A binder at this site had to suit mixed chemistry: greasy leucine and phenylalanine side chains lay among acidic and basic ones, spread over loops and an exposed stretch of strand. The target was a PepSY domain-containing protein from a mine drainage metagenome, possibly a single domain of it, and the binder was a nanobody.

Target sequence: MRIRHIVIAISLVTLSTPLLARTFNCTNLDKAHWLPAGEMQNKLVQQGYQVISLNPDNTCYKAVLKTRNGQKFEGIYDPVEGHPLRRQSM

Starting nanobody: QVQLVESGGGLVQPGGSLRLSCAASGSTFRYVYMGWYRQAPGKQRELVAHIYSSGTTLYADSVKGRFTISRDNAKNTVYLQMNSLKPEDTAVYYCNELGVYETPSGSGDIEAYDSWGQGTQVTVSS

This is the structural model for those sequences.
């Protein structure tokens, strides 16, 4: 009589860190769905920024902005609805 | 980190319907959009639909009028209602979320990340 070992083969999911979240595209929609650059700029100005530059960059808008107290930062924005996705102080 | 679990795939005849679900769980994040992508054998992954946190929806042209994306905020779940299914809709369907979080620096810096589910098979068989 042989007792079969119950190997719970839960594949040892090595807890991979969430590597899939380390890089992003802003959108997979083509530029026909993007806010026009002028509308994107108007949103940023309404939020109180001076817009030093605003350009398409791959699937994103990339902006260099200045706050009222002179702080500059680089922002990466979702171009469809203008949500900030990255803010990096300069 | 956000975990996404798809369900609702299966085998259906042409002209039939399926409803896919994607439940989100894990770390608290603000999301920008959630959506569905699909990948047929030998093809690149393609967008099916997005739903933005604002409620705005966008669809691939190939599915407009047949598919509807929606979100139940109380359940943290996104749905894809697929009607008038065609053999060309056969694919693995992946749920996706684009979210943002503040970096630990305390400077107000933010960073985005993509999250993906493992996929659910949809087969439309003549």
């Amino acid at each position: 009589m042989r007792i079969r070992h119950i190997v719970i083969a839960i594949s040892l999911v090595t807890l991979s860190t969430p590597l899939l979240a380390r890089t992003f595209n802003c959108t997979n929609l083509d530029k026909a769905h993007w806010l026009p650059a002028g509308e994107m700029q108007n949103k940023l100005v309404q939020q109180g920024y001076q817009v030093i530059s605003l350009n398409p960059d791959n699937t994103c808008y990339k902006a260099v902005l200045k706050t009222r107290n002179g702080q500059k930062f680089e922002g990466i924005y979702d171009p469809v609805e203008g949500h900030p996705l990255r803010r990096q102080s300069m | 980190q956000v975990q996404l679990v798809e369900s609702g795939g299966g085998l259906v005849q042409p002209g039939g319907s399926l409803r896919l679900s994607c439940a989100a769980s894990g770390s608290t994040f603000r999301y920008v959009y959630m959506g569905w992508y699909r990948q047929a054998p030998g093809k690149q992954r393609e967008l099916v639909a997005h739903i933005y946190s604002s409620g705005t929806t966008l669809y691939a042209d190939s599915v407009k009028g047949r598919f509807t994306i929606s979100r139940d905020n109380a359940k943290n779940t996104v749905y894809l209602q697929m009607n008038s299914l065609k053999p060309e809709d056969t694919a693995v369907y992946y749920c996706n979320e684009l979210g943002v979080y503040e970096t630990p620096s305390g400077s107000g810096d933010i960073e985005a990340y993509d999250s993906w589910g493992q996929g659910t098979q949809v087969t439309v068989s003549s």

All structures and binding changes came from computational modelling of predicted interfaces, with nothing measured. Nanobody residues were numbered sequentially, not by an antibody scheme.

In the starting model, the binder's CDR3 ran along target residues Pro84 to Ser89, while its CDR2 and framework met the target loops bearing Asn28, Leu29, Val80 and Glu81. Each candidate was made from the best design so far and compared with it.

## Candidate 1

With p.Leu58Gln introduced in CDR2, the predicted verdict for binding was no change. Gln58 kept the leucine's contact with target Leu29 and added a hydrogen bond to target His33. That bond may only have offset the loss of a greasy side chain. The starting design was retained.

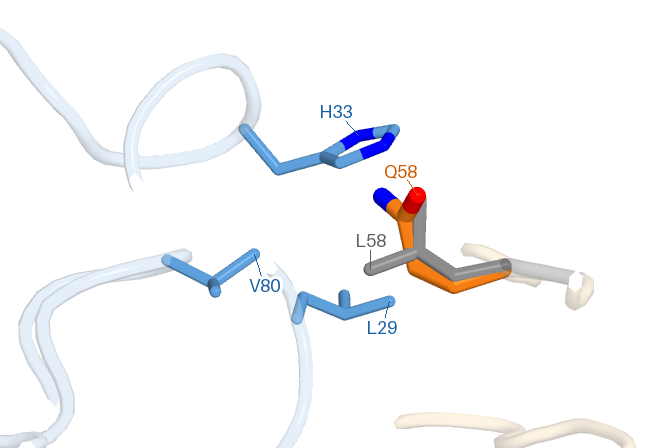
The p.Leu58Gln swap near target Leu29, His33 and Val80, with the old binder laid onto the new pose (old side chain gray, new orange, target residues blue). Throughout, dashed lines are the polar contacts of just the one model drawn; the text follows the consensus of the predictions, so the two can differ.

## Candidate 2

For p.Leu98Ile with p.Ile110Glu, both in CDR3, the predicted binding outlook was negative. Leu98 had rested against target Leu85, and Ile110 had lain along target Pro84 to Arg87, pairing backbones with Arg87. The variant could not be placed reliably and was dropped. Glutamate may have suited that packing poorly despite the nearby arginines, although either swap could have been responsible.

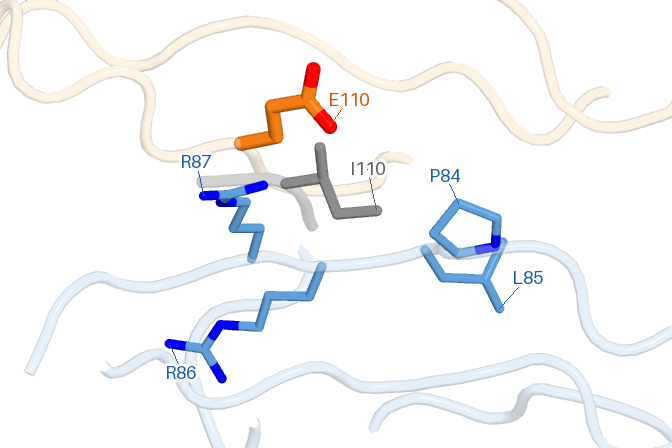
The p.Ile110Glu swap beside target Pro84, Leu85, Arg86 and Arg87.

## Candidate 3

Scoring p.Tyr52Asn in CDR2 with p.Gly108Asn in CDR3 suggested much poorer binding. Tyr52 had covered target Val80 and Glu81, while Gly108 only grazed target Arg87. No dependable pose emerged, and the pair was discarded. Losing the ring could have cost packing, and replacing glycine could have restricted the loop's backbone.

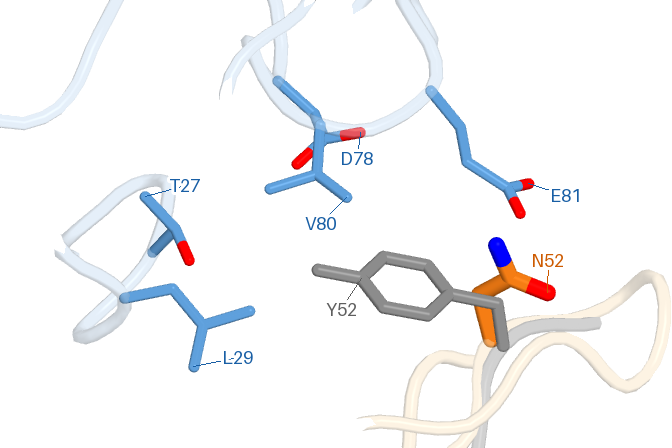
The p.Tyr52Asn swap laid onto the earlier pose, near target Asp78, Val80 and Glu81.

## Candidate 4

When p.Glu111Trp was introduced in CDR3, the predicted verdict was impaired binding. Glu111 had formed a salt bridge with target Arg86, which a neutral, bulky indole could not reproduce. The new pose was uncertain, but this lone swap suggested that the charge pairing mattered. Glu111 stayed.

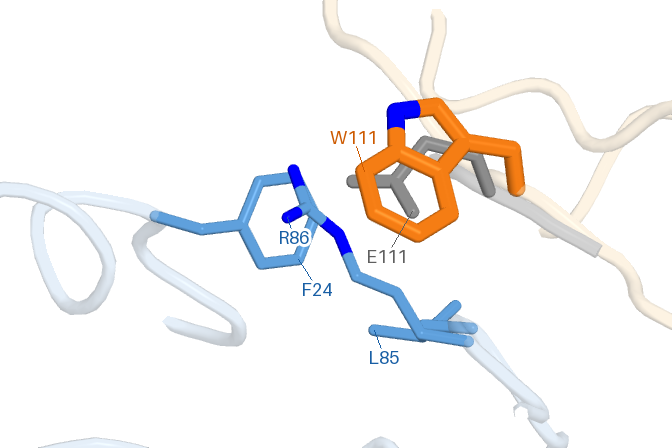
The p.Glu111Trp swap near target Phe24, Leu85 and Arg86.

## Candidate 5

The computed binding outlook for p.Asp109Gly in CDR3 was negative. Asp109 had touched target Arg87 and Gln88 and hydrogen-bonded to Ser89, including its backbone. The glycine variant lacked a trustworthy pose and was set aside. Removing the carboxylate probably loosened a polar anchor at this end of the strand.

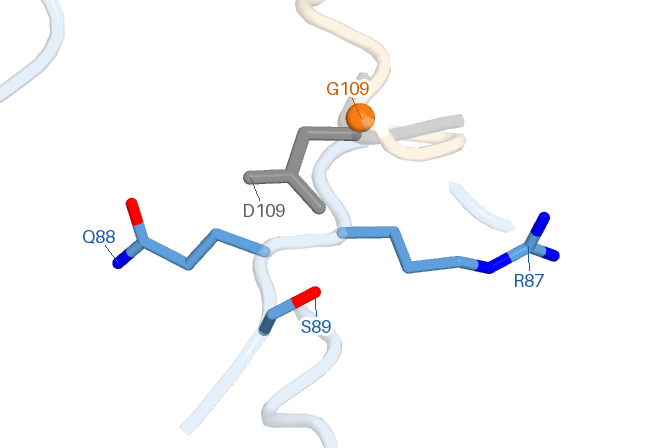
The p.Asp109Gly swap beside target Arg87, Gln88 and Ser89.

## Candidate 6

Scoring p.Leu98Pro with p.Gly108Asn pointed to much weaker binding. The binder's earlier contacts, Leu98 with target Leu85 and Gly108 faintly with target Arg87, could not be followed into any convincing model. Proline removes a backbone hydrogen-bond donor and may have distorted the base of CDR3, but the glycine swap was an equal suspect. Neither was kept.

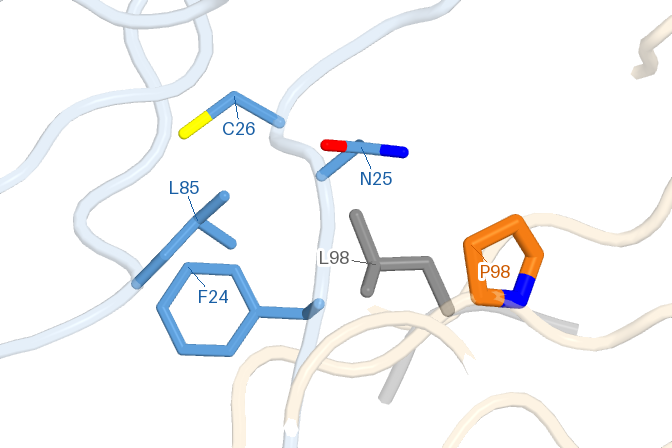
The p.Leu98Pro swap laid onto the earlier pose, near target Phe24, Cys26 and Leu85.

## Candidate 7

With p.Ser53Ile introduced in CDR2, the predicted verdict was improved binding. Serine and isoleucine alike only brushed target His83, so the contacts did not explain the gain. This candidate became the best design so far.

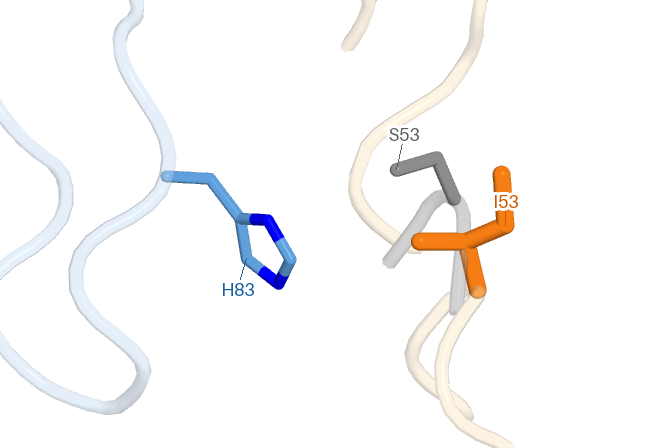
The p.Ser53Ile swap near target His83.

## Candidate 8

For p.Leu58Ile with p.Ile110Leu, the modelled binding outlook was positive. Ile58 still met target Leu29. Leu110 gave up contact with target Leu85 but kept Pro84, Arg86 and the packing and backbone pairing with Arg87. Both swaps preserved hydrophobic bulk while moving a branch point, which may have refined the fit. Neither could be credited separately, and both were carried forward.

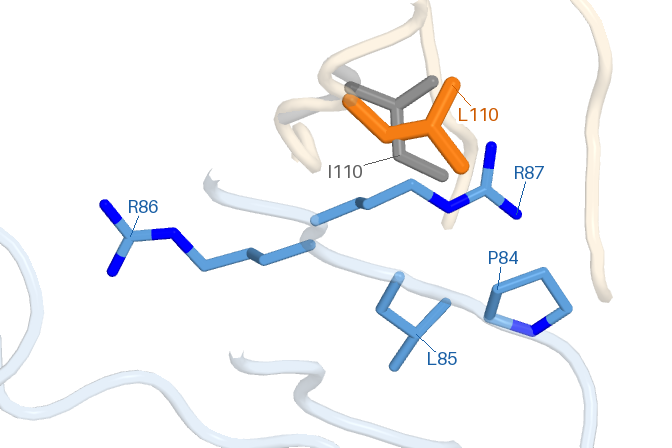
The p.Ile110Leu swap along target Pro84, Leu85, Arg86 and Arg87.

## Candidate 9

Scoring p.Leu98Tyr with p.Gly108Gln suggested far poorer binding. Leu98 had by then been touching target Phe24 as well as Leu85, and Gly108 still skimmed target Arg87. The variant's placement was unresolved. Tyrosine may have crowded the hydrophobic patch, or glutamine may have disturbed the loop, and both were rejected.

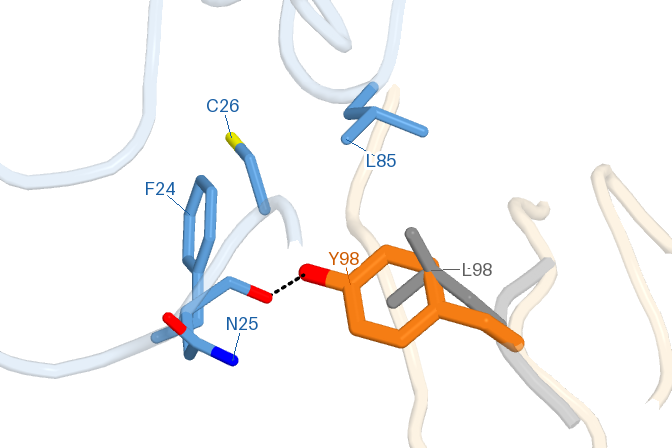
The p.Leu98Tyr swap near target Phe24, Asn25, Cys26 and Leu85.

## Candidate 10

When p.Tyr33Phe in CDR1 and p.Tyr52Gln were introduced, the predicted verdict was severe impairment. Tyr33 had hydrogen-bonded to the backbone of target Cys26, and Tyr52 had lain against target Val80 and Glu81. No reliable complex was obtained. The pair removed a hydroxyl from one position and a ring from the other, plausibly weakening the hold on both loops, and was dropped.

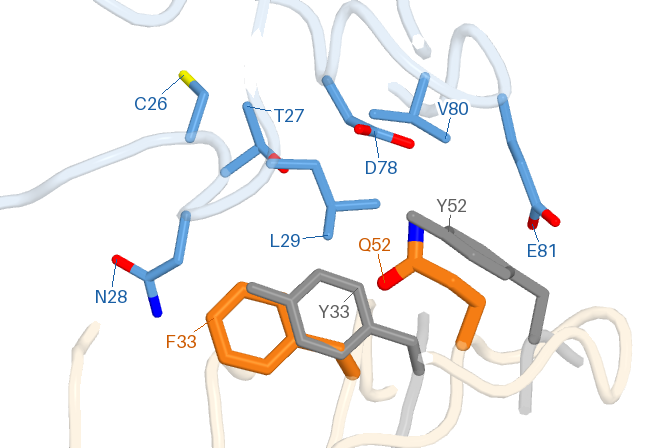
The p.Tyr52Gln and p.Tyr33Phe swaps near target Cys26, Asp78, Val80 and Glu81.

## Candidate 11

The predicted binding outlook for p.Tyr33Arg with p.Leu110Glu was negative. Arg33 preserved the hydrogen bond to the target Cys26 backbone and added a salt bridge with target Asp78. Glu110 kept the backbone pairing with target Arg87 but lost the leucine's packing against Pro84, Arg86 and Arg87. That loss may have outweighed the new charge pair. Neither swap was retained.

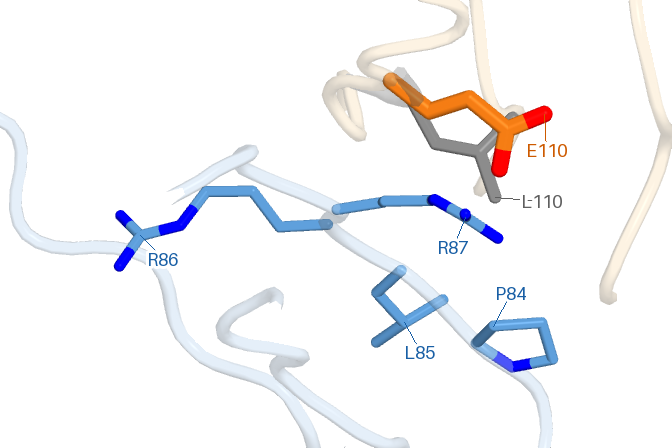
The p.Leu110Glu swap along target Pro84, Leu85, Arg86 and Arg87.

## Candidate 12

Scoring p.Gly108Tyr with p.Leu110Val indicated much poorer binding. Gly108 had lightly touched target Arg87, and Leu110 had spanned target Pro84, Arg86 and Arg87. The variant found no credible pose and was discarded. Valine may have been too short, and tyrosine ill-suited to a position that had no side chain.

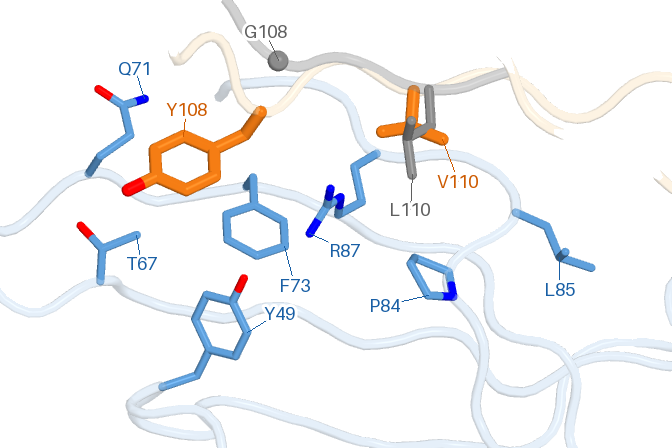
The p.Leu110Val and p.Gly108Tyr swaps near target Phe73, Pro84, Leu85 and Arg87.

## Candidate 13

With p.Tyr52Phe and p.Leu110Val introduced, the predicted verdict was a large impairment. Phe52 kept target Val80 and Glu81 and also reached Leu29. Val110 retained the backbone pairing with target Arg87, but its packing shrank to Arg86. Elsewhere, binder Tyr33 lost its bond to Cys26, Leu98 lost Phe24, and Asp109 lost Gln88. The shorter side chain may have unsettled the interface, although the missing hydroxyl could also have contributed. The pair was not adopted.

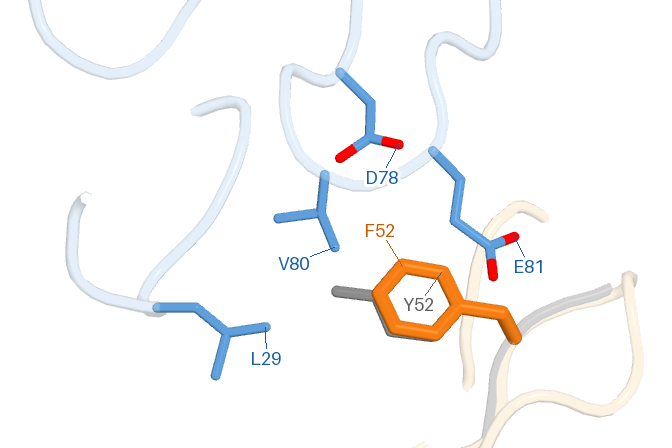
The p.Tyr52Phe swap near target Leu29, Asp78, Val80 and Glu81, with the old binder laid onto the new pose.

## Candidate 14

For p.Ala112Phe with p.Asp114Ser, both in CDR3, the computed binding outlook was positive. Ala112 had touched target Phe24 and Leu85. Phe112 kept both and extended to Cys26, Ile76 and Arg86, though the backbone hydrogen bond with Leu85 disappeared. Position 114 made no lasting target contact in either form.

Binder Thr56 gained packing against target Glu81, while Tyr37 lost its hydrogen bond to target Asn28 and Leu98 lost target Phe24. The ring plausibly filled hydrophobic space that alanine had left empty, but its effect was not isolated. The pair entered the best design so far.

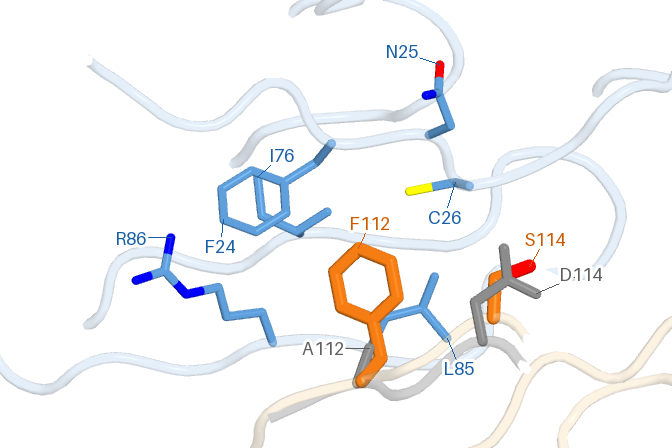
The p.Ala112Phe and p.Asp114Ser swaps, with target Phe24, Cys26, Ile76, Leu85 and Arg86.

## Candidate 15

Scoring p.His50Ile in CDR2 with p.Tyr101Phe in CDR3 suggested unchanged binding. Ile50 met target Leu29 as histidine had, and neither ring at 101 engaged the target consistently. Binder Thr56 lost its packing against target Glu81. The swaps apparently offered little new and were not carried forward.

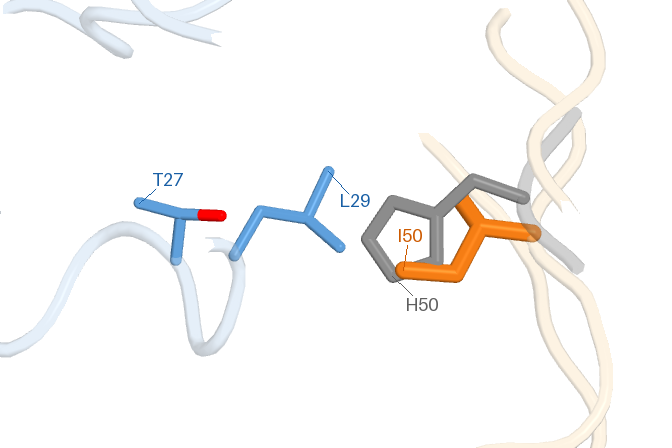
The p.His50Ile swap near target Thr27 and Leu29.

## Candidate 16

When p.Tyr33Leu and the CDR2 swap p.Thr56Tyr were introduced, the predicted verdict was strongly impaired binding. Tyr33 had bonded to the target Cys26 backbone, and Thr56 had both touched and hydrogen-bonded to target Glu81. The variant could not be positioned with confidence and was dropped. Leucine has no side-chain donor, and tyrosine probably carried its hydroxyl too far out to replace threonine's.

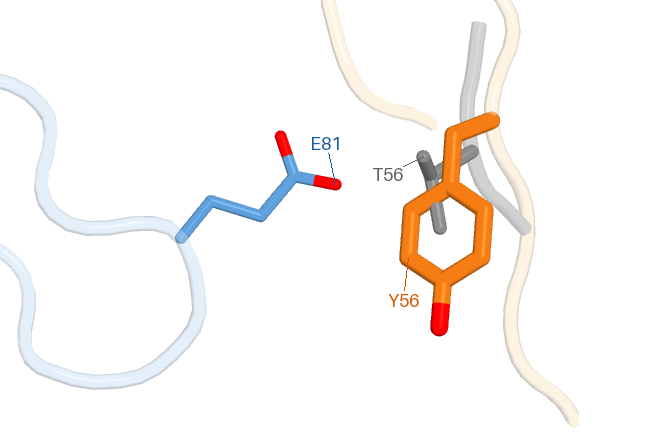
The p.Thr56Tyr swap laid onto the earlier pose, beside target Glu81.

## Candidate 17

The predicted binding outlook for p.His50Ile alone was neutral. Histidine had sat against target Leu29, whereas isoleucine made only glancing contact, and binder Thr56 again lost its packing with target Glu81. As in candidate 15, a greasier residue here brought no evident advantage. His50 stayed.

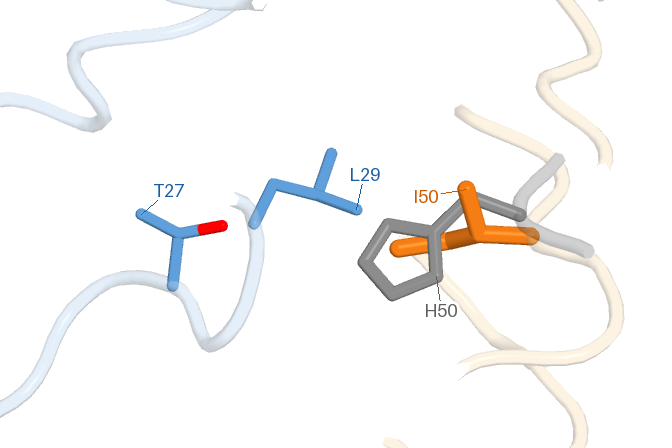
The lone p.His50Ile swap near target Thr27 and Leu29.

## Candidate 18

Scoring p.Tyr31Ile in CDR1 suggested essentially unchanged binding. Neither residue held a persistent contact with the target, which probably explained the tolerance. Binder Tyr52 gained a hydrogen bond to target Asp78 and packing with Asp78 and His83, while Thr56 lost its packing with target Glu81. The swap was not kept.

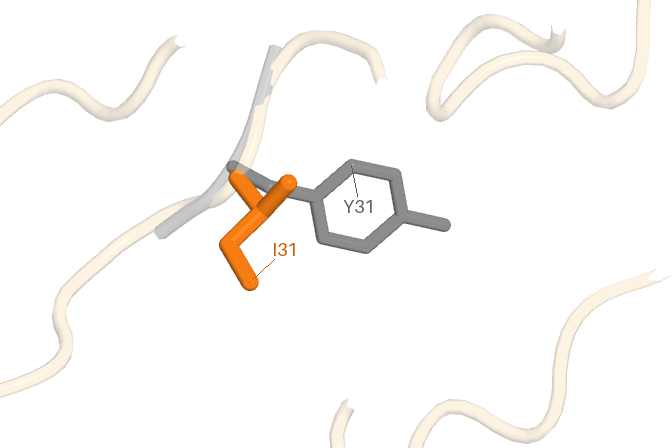
The p.Tyr31Ile swap, with no target residue close enough to be drawn.

## Candidate 19

With p.Ser54Asn in CDR2 and p.Gly108Tyr introduced, the predicted verdict was a large impairment. Ser54 had hydrogen-bonded to target Glu81, and Gly108 had sat at the fringe of target Arg87. The resulting pose was unreliable, and the pair was rejected. Asparagine may have altered the bond's geometry, but every candidate that replaced Gly108 fared much worse, hinting that the loop needed glycine's small size or flexibility.

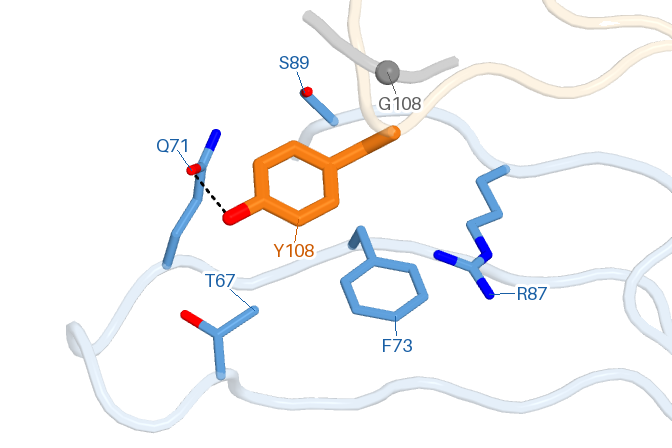
The p.Gly108Tyr swap near target Phe73, Arg87 and Ser89.

## What the predictions favored

The best design overall was candidate 14, carrying p.Ser53Ile, p.Leu58Ile, p.Ile110Leu, p.Ala112Phe and p.Asp114Ser. Its interface was modelled with confidence, and its predicted binding was far better than that of the start.

Final nanobody: QVQLVESGGGLVQPGGSLRLSCAASGSTFRYVYMGWYRQAPGKQRELVAHIYISGTTIYADSVKGRFTISRDNAKNTVYLQMNSLKPEDTAVYYCNELGVYETPSGSGDLEFYSSWGQGTQVTVSS

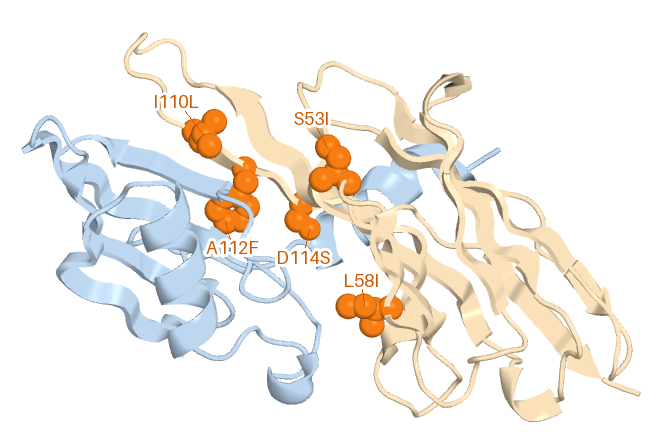
The whole final complex, with the target pale blue, the binder pale orange and side chains that differ from the start as orange spheres.

The predictions favored a CDR3 that combined polar anchors with hydrophobic packing along the target strand. Binder Asp109 held target Ser89 and Glu111 paired with target Arg86, and swapping either alone lowered predicted binding. Position 110 suited leucine or isoleucine, with its backbone bonded to target Arg87. Binder Phe112 covered the patch around target Phe24, Cys26, Ile76 and Leu85, while Val32, Leu98 and Val100 also met Leu85.

At the target loops, the favored design placed binder Tyr33 at the Cys26 backbone, Tyr52 over Val80 and Glu81, and the small hydroxyl residues Ser54 and Thr56 at Glu81. Isoleucine was preferred to serine at binder position 53, for no evident reason, while positions 31, 50, 58 and 101 tolerated the swaps tried.

The predictions argued against glutamate or valine at binder position 110 and against replacing Gly108, Leu98, Tyr33 or Tyr52. Those warnings were less certain, because each rested on paired swaps.